Researcher: The target is the inhibitor I9 domain of bonobo proprotein convertase subtilisin/kexin type 9: TYVVVLKEETHLSQSERTARRLQAQAAHRGYLTKILHVFHGLLPGFLVKMSGDLLELALKLPHVDYIEEDSSV

The starting antibody Fv, numbered sequentially along its heavy (H:) and light (L:) chains, is: VH: EVQLVQSGAEVKKPGSSVKVSCKASGGTSNRYAYSWVRQAPGQGLEWMGVIDLIDGNTNYAQKFQGRVTITADESTSTAYMELSSLRSEDTAVYYCARGLVIMPVLESWGQGTLVTVSS VL: NFMLTQPHSVSESPGKTVTISCTRSSGDVIIFLVQWYQQRPGSAPTTVIYEGNNRFSGVPDRFSGSIDSSSNSASLTISGLKTEDEADYYCQSEDDDGKIDVFGGGTKLTVL

Computed backbone of the complex, before any changes:
Amino acid sequence: TYVVVLKEETHLSQSERTARRLQAQAAHRGYLTKILHVFHGLLPGFLVKMSGDLLELALKLPHVDYIEEDSSV
Amino acid sequence: EVQLVQSGAEVKKPGSSVKVSCKASGGTSNRYAYSWVRQAPGQGLEWMGVIDLIDGNTNYAQKFQGRVTITADESTSTAYMELSSLRSEDTAVYYCARGLVIMPVLESWGQGTLVTVSS
Amino acid sequence: NFMLTQPHSVSESPGKTVTISCTRSSGDVIIFLVQWYQQRPGSAPTTVIYEGNNRFSGVPDRFSGSIDSSSNSASLTISGLKTEDEADYYCQSEDDDGKIDVFGGGTKLTVL
């Protein structure tokens, strides 16, 4: 599970579109993804369950600042 | 299944403004975005701008920045596009189109509104 | 910003297959996925393909979309051509910020 953090100025609608983009692009590569939450507070971004194989793709998405692994097990 | 119904054709003088309406027959919600796309006679589609109803944000093509204003009234399920300082080159069919904010696709299109700018 | 380049026209006989290309000048076509629209003369556009290869509701399966990363292009392929497929076809995609949409110049399909 990963936290995809977007740039500070990113609007909520842009966060939701970026999450959808990741899912669409992952599906093209035969990967499953699940968007668990889209943040609409102080830190724009979303929480996604996906393979680590998708990290390079996710980093190319618009507005992405950084990605952290959420290892809460 | 949604029908976008636009206001009727208009004839305008250079230098004036036009405001075109686009009513969603099935209603609207904050999940939708409304885009405006024009087509000059014999030409292709030209994207003008969008209003995003999740947060009310607008984005305009650079060519129209400063001349176009896109608004929406959720209570009447109607989006509007106003273009000012009209020139003969602005003669075109103006389409509204709607999609979900989260999707890049323009799922539904209005019938188009012909705006003719002539002296 | 960026451009989407389409051939001006394509033609093919009924029953055959045609492919219409859409090349993106900058930004990856695999990231900024392409939509396709059909416009018959005198009519508003209608949606054919979204997000590269998904058919819109009601679109026959002889319409398909594909992506070629090496040429940074998307393609619309129509198999089993019918005379009713004669129309203008436009590709569309978003800019790098996802704020602005751009259409290709359009392709006139003639079915001879």

Modeller: Every structure and change in binding described here is a prediction rather than a measurement.

Researcher: What happens with leucine in place of H:Asn57, in CDR-H2?

Modeller: It is expected to help, and this design becomes the incumbent, the base for further swaps. Both side chains rest against the target's His11, but nonpolar leucine may suit the ring better. Elsewhere, H:Asp52 and L:Asp28 gain salt bridges to target Arg17 and Lys60, respectively.

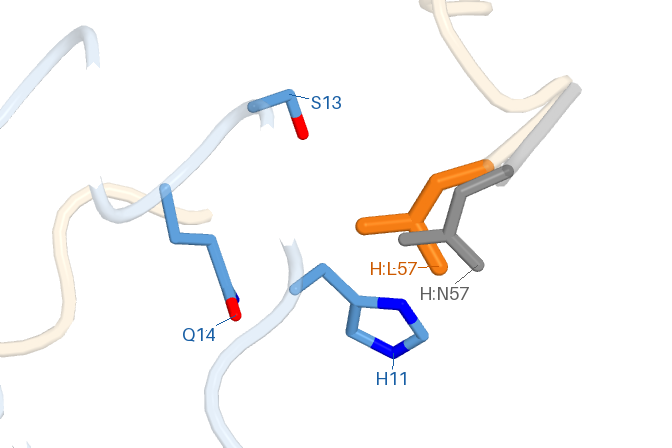
Leucine (orange) in place of H:Asn57 (gray), with target His11, Ser13 and Gln14 in blue. Throughout, dashed lines are the polar contacts of just the one model drawn; the discussion ignores those that don't recur across predictions.

Researcher: And alanine in place of H:Pro104, in CDR-H3?

Modeller: That is expected to hurt, so proline stays. Its ring lies against target Arg21, whereas alanine finds no stable contact, and H:Ile102 loses a backbone hydrogen bond to that arginine. Proline's rigidity may also hold the loop in shape.

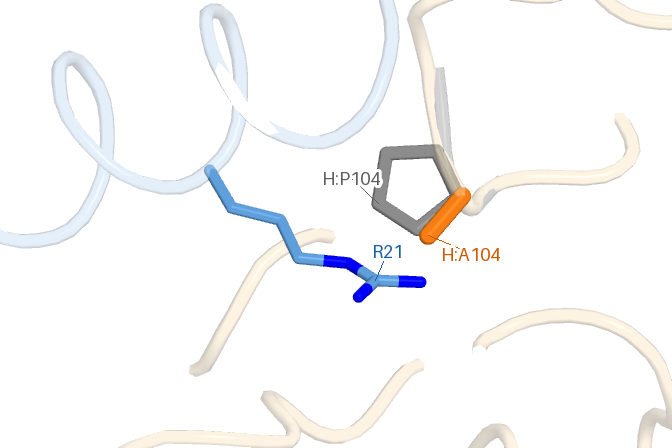
Alanine in place of H:Pro104, with target Arg21.

Researcher: What about threonine in place of H:Ile102, in the same loop?

Modeller: Predicted binding is essentially unchanged, and the incumbent stands. Threonine preserves the contact with target Glu16 and the backbone hydrogen bond to Arg21, and adds contact with Arg20. The position apparently tolerates a smaller, more polar side chain.

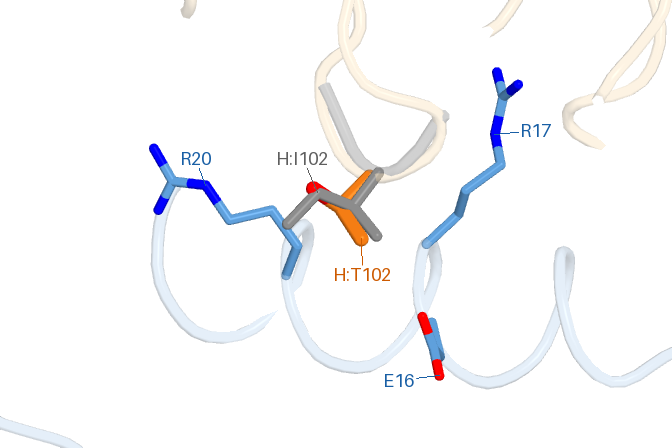
Threonine in place of H:Ile102, with target Glu16, Arg17 and Arg20.

Researcher: How does tyrosine in place of L:Glu51, in CDR-L2, fare?

Modeller: It is expected to hurt badly and is dropped. Glutamate forms a salt bridge with target Arg20 and sits against Ala24. Losing the charge is a plausible cause, but the modelled complex is too uncertain to say where tyrosine goes.

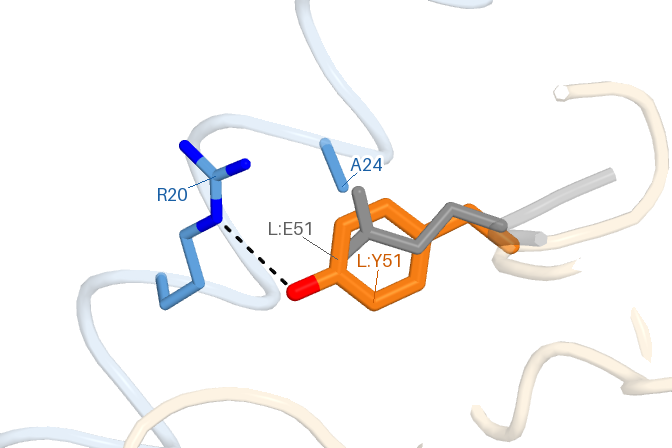
Tyrosine in place of L:Glu51, with target Arg20 and Ala24.

Researcher: And glutamate in place of H:Ile102?

Modeller: This swap should help, and it joins the incumbent. Isoleucine's backbone hydrogen bond to target Arg21 goes, while glutamate lies against Glu16 and Arg20. Threonine touches both without benefit, so charge may be the difference: the target's nearby arginines could outweigh repulsion from Glu16.

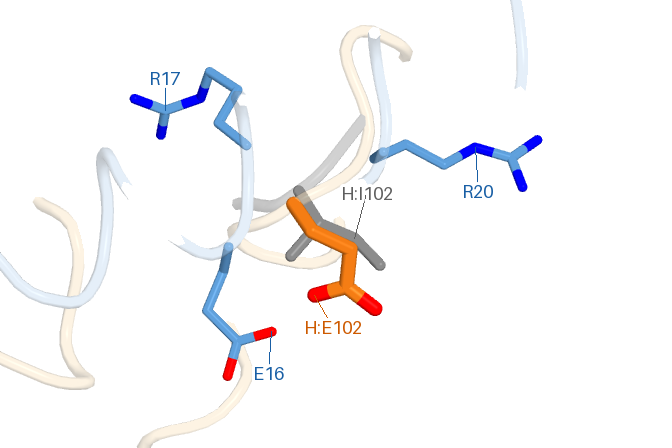
Glutamate in place of H:Ile102, with target Glu16, Arg17 and Arg20.

Researcher: Next door, what does glutamine in place of H:Val101 do?

Modeller: It is expected to hurt slightly, so valine remains. Glutamine trades contact with target Ser13 for a hydrogen bond to Glu16. Meanwhile H:Asp52 loses its hydrogen bond to Ser13 and its salt bridge to Arg17, which may cost more than the new bond returns.

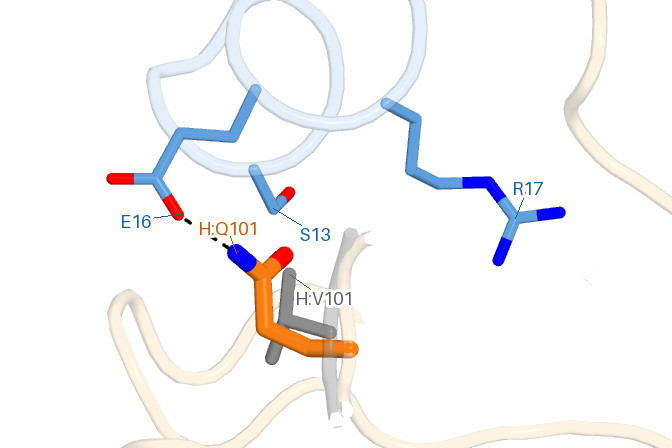
Glutamine in place of H:Val101, with target Ser13, Glu16 and Arg17.

Researcher: What comes of glutamate in place of H:Asp52, in CDR-H2?

Modeller: The prediction is that it hurts, and aspartate stays. The hydrogen bond to target Ser13 survives, but the Arg17 salt bridge does not, and H:Ile54 comes away from target Leu12 and Ser13. With the charge unchanged, the extra methylene probably misplaces the carboxylate.

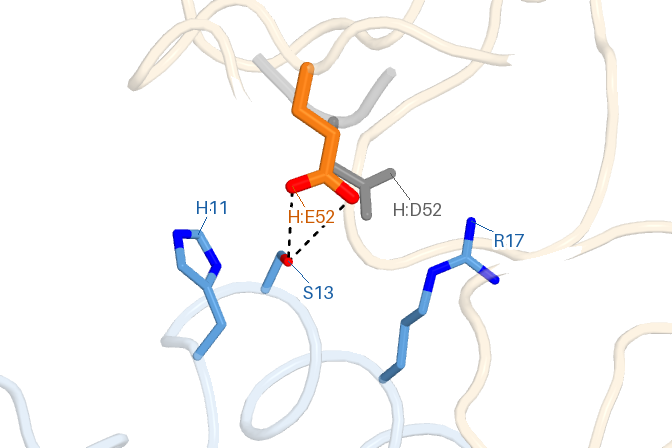
Glutamate in place of H:Asp52, with target His11, Ser13 and Arg17.

Researcher: Over in CDR-L1, what about tyrosine in place of L:Ile30?

Modeller: No real difference is expected, so the incumbent holds. Isoleucine rests on target His28, while tyrosine only grazes Gln25, His28 and Arg29. The larger ring seems to find no snug place.

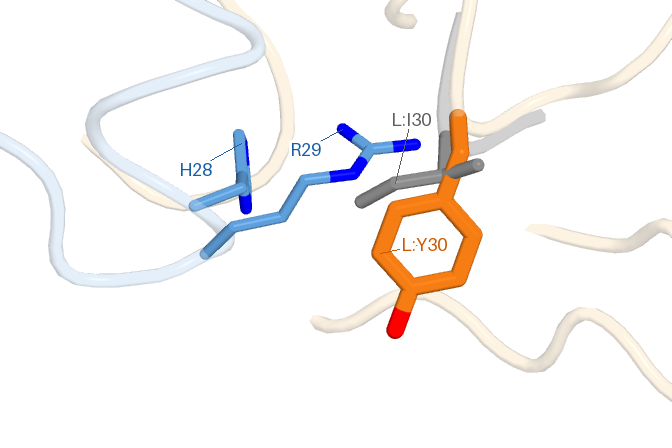
Tyrosine in place of L:Ile30, with target His28 and Arg29.

Researcher: And glycine in place of L:Ile30?

Modeller: That is expected to help a little and is carried forward. Contact with target His28 disappears, leaving just a faint brush with Gln25 and Arg29. The contacts don't explain the gain, though added backbone freedom might.

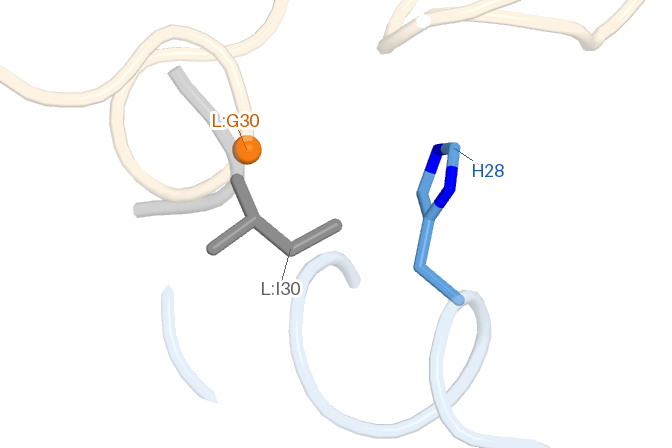
Glycine in place of L:Ile30, with target His28.

Researcher: How does the trial of leucine in place of neighbouring L:Ile31 go?

Modeller: Leucine is predicted to hurt and is set aside. Either residue lies against target Gln25 and makes a backbone hydrogen bond to it. However, L:Leu33 and L:Asn53 lose their packing against target His28, as does L:Glu51 against Ala24, suggesting that the different branching shifts the light chain's fit.

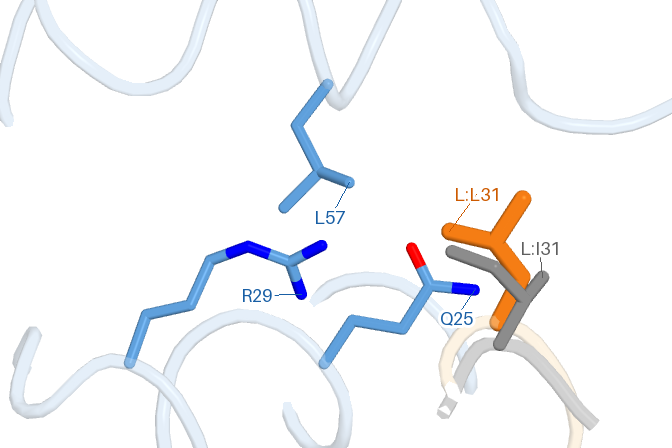
Leucine in place of L:Ile31, with target Gln25, Arg29 and Leu57.

Researcher: What about serine in place of H:Asp55, in CDR-H2?

Modeller: It is expected to hurt a great deal, so aspartate is retained. Aspartate hydrogen-bonds to both the backbone and side chain of target Ser13, which the shorter serine scarcely reaches. H:Asp52 also loses its salt bridge to target Arg17, so H:Asp55 probably anchors the loop.

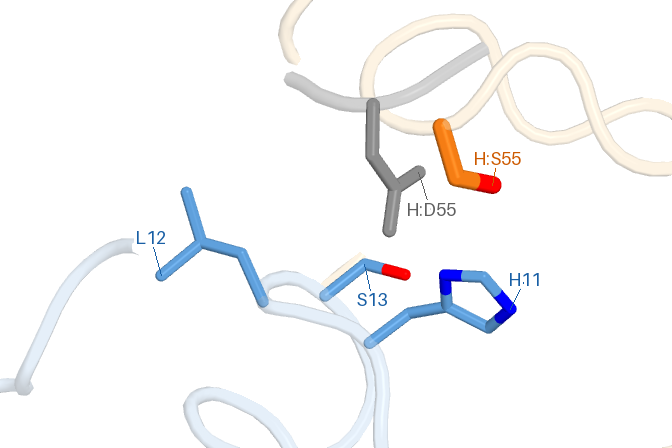
Serine in place of H:Asp55, with target His11, Leu12 and Ser13.

Researcher: And glutamate in place of L:Gly30?

Modeller: This should hurt slightly, and glycine stays. Glutamate turns a glancing contact with target Arg29 into a salt bridge, but packing is lost elsewhere against the target's Gln14, Ala24 and His28. The new charge pair apparently fails to cover those losses.

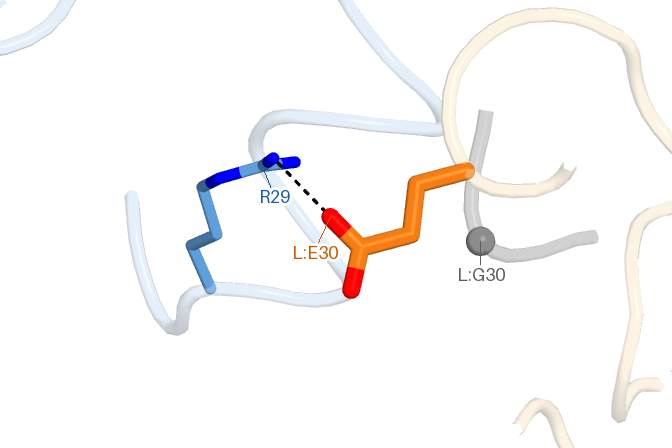
Glutamate in place of L:Gly30, with target Arg29.

Researcher: In CDR-H1, what does tyrosine in place of H:Arg31 do?

Modeller: It is expected to hurt, leaving the incumbent as it is. Arginine makes a salt bridge with target Glu16, whereas tyrosine has no lasting contact. A neutral ring is presumably a poor substitute opposite that acid.

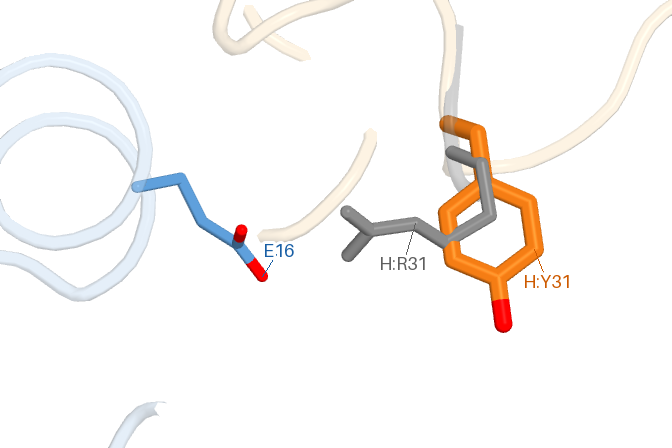
Tyrosine in place of H:Arg31, with target Glu16.

Researcher: What happens with glutamine in place of L:Glu51?

Modeller: The swap is predicted to hurt severely and is discarded. Glutamine still touches target Ala24 but loses the Arg20 salt bridge and the backbone hydrogen bond to His28. H:Glu102 pairs with Arg20 instead, without rescuing the design. Since glutamine is nearly glutamate's shape, this points to the charge, consistent with the tyrosine trial here.

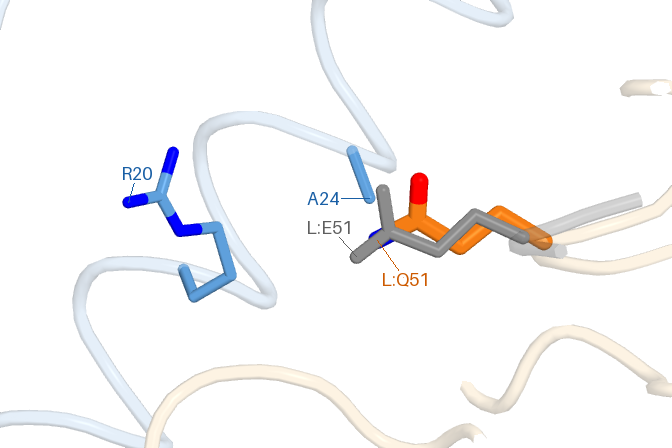
Glutamine in place of L:Glu51, with target Arg20 and Ala24.

Researcher: And leucine in place of H:Met103, in CDR-H3?

Modeller: That is expected to hurt, so methionine remains. Both lie against target Arg20, but L:Phe32 loses contact with target Arg21, and L:Gly98 loses a backbone hydrogen bond to Arg17. The cost may therefore be indirect.

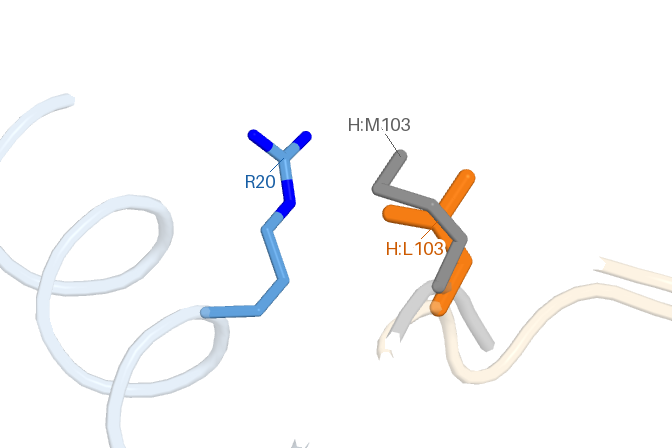
Leucine in place of H:Met103, with target Arg20.

Researcher: How about tyrosine in place of H:Asp52?

Modeller: Tyrosine is expected to help, and it enters the incumbent. It gives up aspartate's hydrogen bond to target Ser13 and salt bridge to Arg17, but lies against both residues and hydrogen-bonds to Arg17. L:Glu94 gains a salt bridge to that arginine, so the ring may add contact surface while another residue answers the charge.

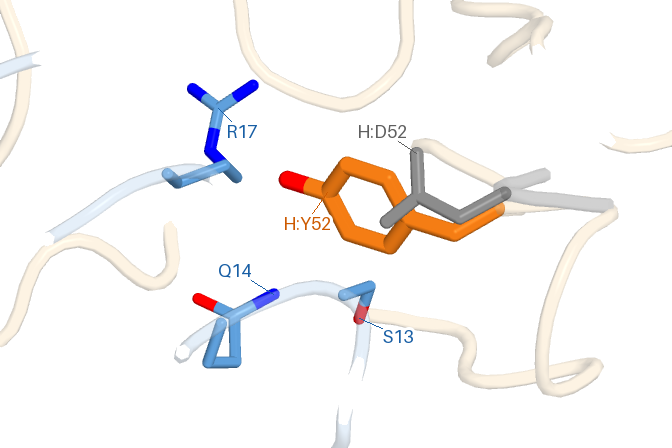
Tyrosine in place of H:Asp52, with target Ser13, Gln14 and Arg17.

Researcher: On this incumbent, what does glutamate in place of L:Gly30 do?

Modeller: Predicted binding stays about level, and glycine is kept. Glutamate again bridges to target Arg29, which glycine only skims, this time without the packing losses. H:Arg31 also regains its salt bridge to target Glu16. Such pairs may earn little because charged groups must shed water to form them.

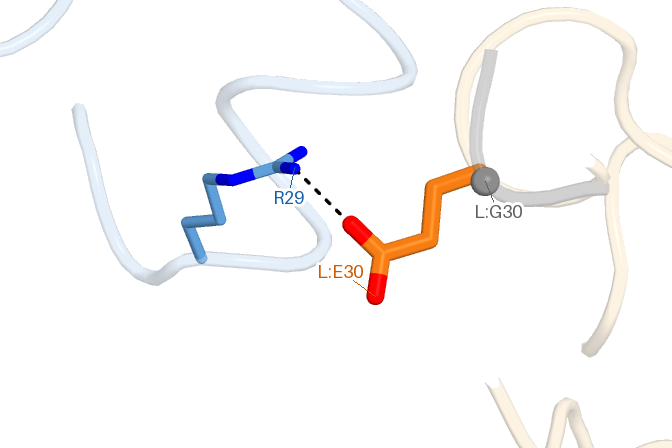
Glutamate in place of L:Gly30, with target Arg29.

Researcher: And leucine in place of H:Met103 on the same incumbent?

Modeller: It is expected neither to help nor to hurt, so methionine stays. Both residues touch target Arg20 and make a backbone hydrogen bond to Arg17. No light-chain contacts are lost now, which suggests that leucine's earlier cost depends on its surroundings.

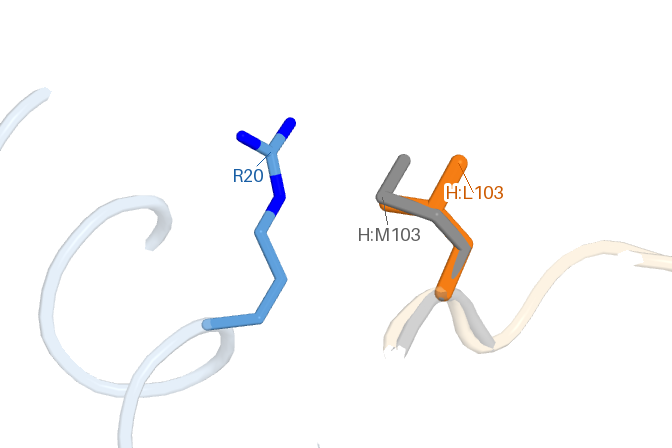
Leucine in place of H:Met103, with target Arg20.

Researcher: Which design comes out best overall?

Modeller: The one carrying H:Tyr52, H:Leu57, H:Glu102 and L:Gly30. It is predicted to bind far better than the start, with a confidently modelled interface.

Its sequence is: VH: EVQLVQSGAEVKKPGSSVKVSCKASGGTSNRYAYSWVRQAPGQGLEWMGVIYLIDGLTNYAQKFQGRVTITADESTSTAYMELSSLRSEDTAVYYCARGLVEMPVLESWGQGTLVTVSS VL: NFMLTQPHSVSESPGKTVTISCTRSSGDVGIFLVQWYQQRPGSAPTTVIYEGNNRFSGVPDRFSGSIDSSSNSASLTISGLKTEDEADYYCQSEDDDGKIDVFGGGTKLTVL

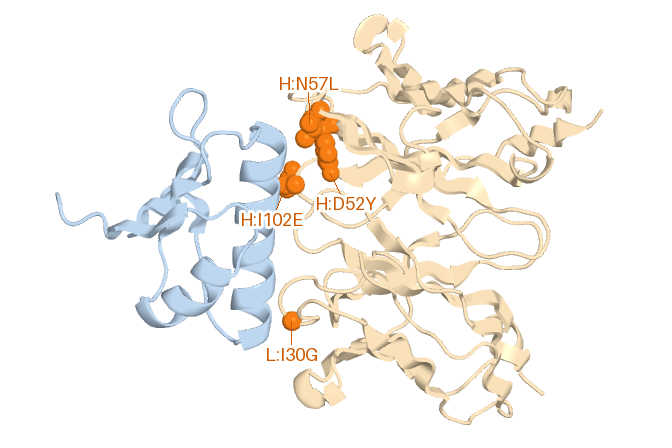
The final complex, with the target pale blue, the binder pale orange and the side chains that differ from the start as orange spheres.

Researcher: So what does this target want from a binder?

Modeller: Above all, the predictions favor two acids: aspartate at H:55 to hydrogen-bond with target Ser13, and glutamate at L:51 to pair with target Arg20. Around them, they favor tyrosine at H:52 against the target's Ser13 and Arg17, leucine at H:57 against its His11 and Gln14, and glutamate at H:102 beside its Arg20. They also favor keeping H:Arg31, H:Pro104 and L:Ile31, with milder preferences for valine at H:101 and glycine at L:30. Methionine is the safer choice at H:103.

They argue against neutralizing either key acid, and against trading existing contacts for a single new hydrogen bond or salt bridge. Even conservative swaps, such as a longer acid at H:52 or different branching at L:31, are expected to hurt, probably because they loosen their neighbours' hold on the target.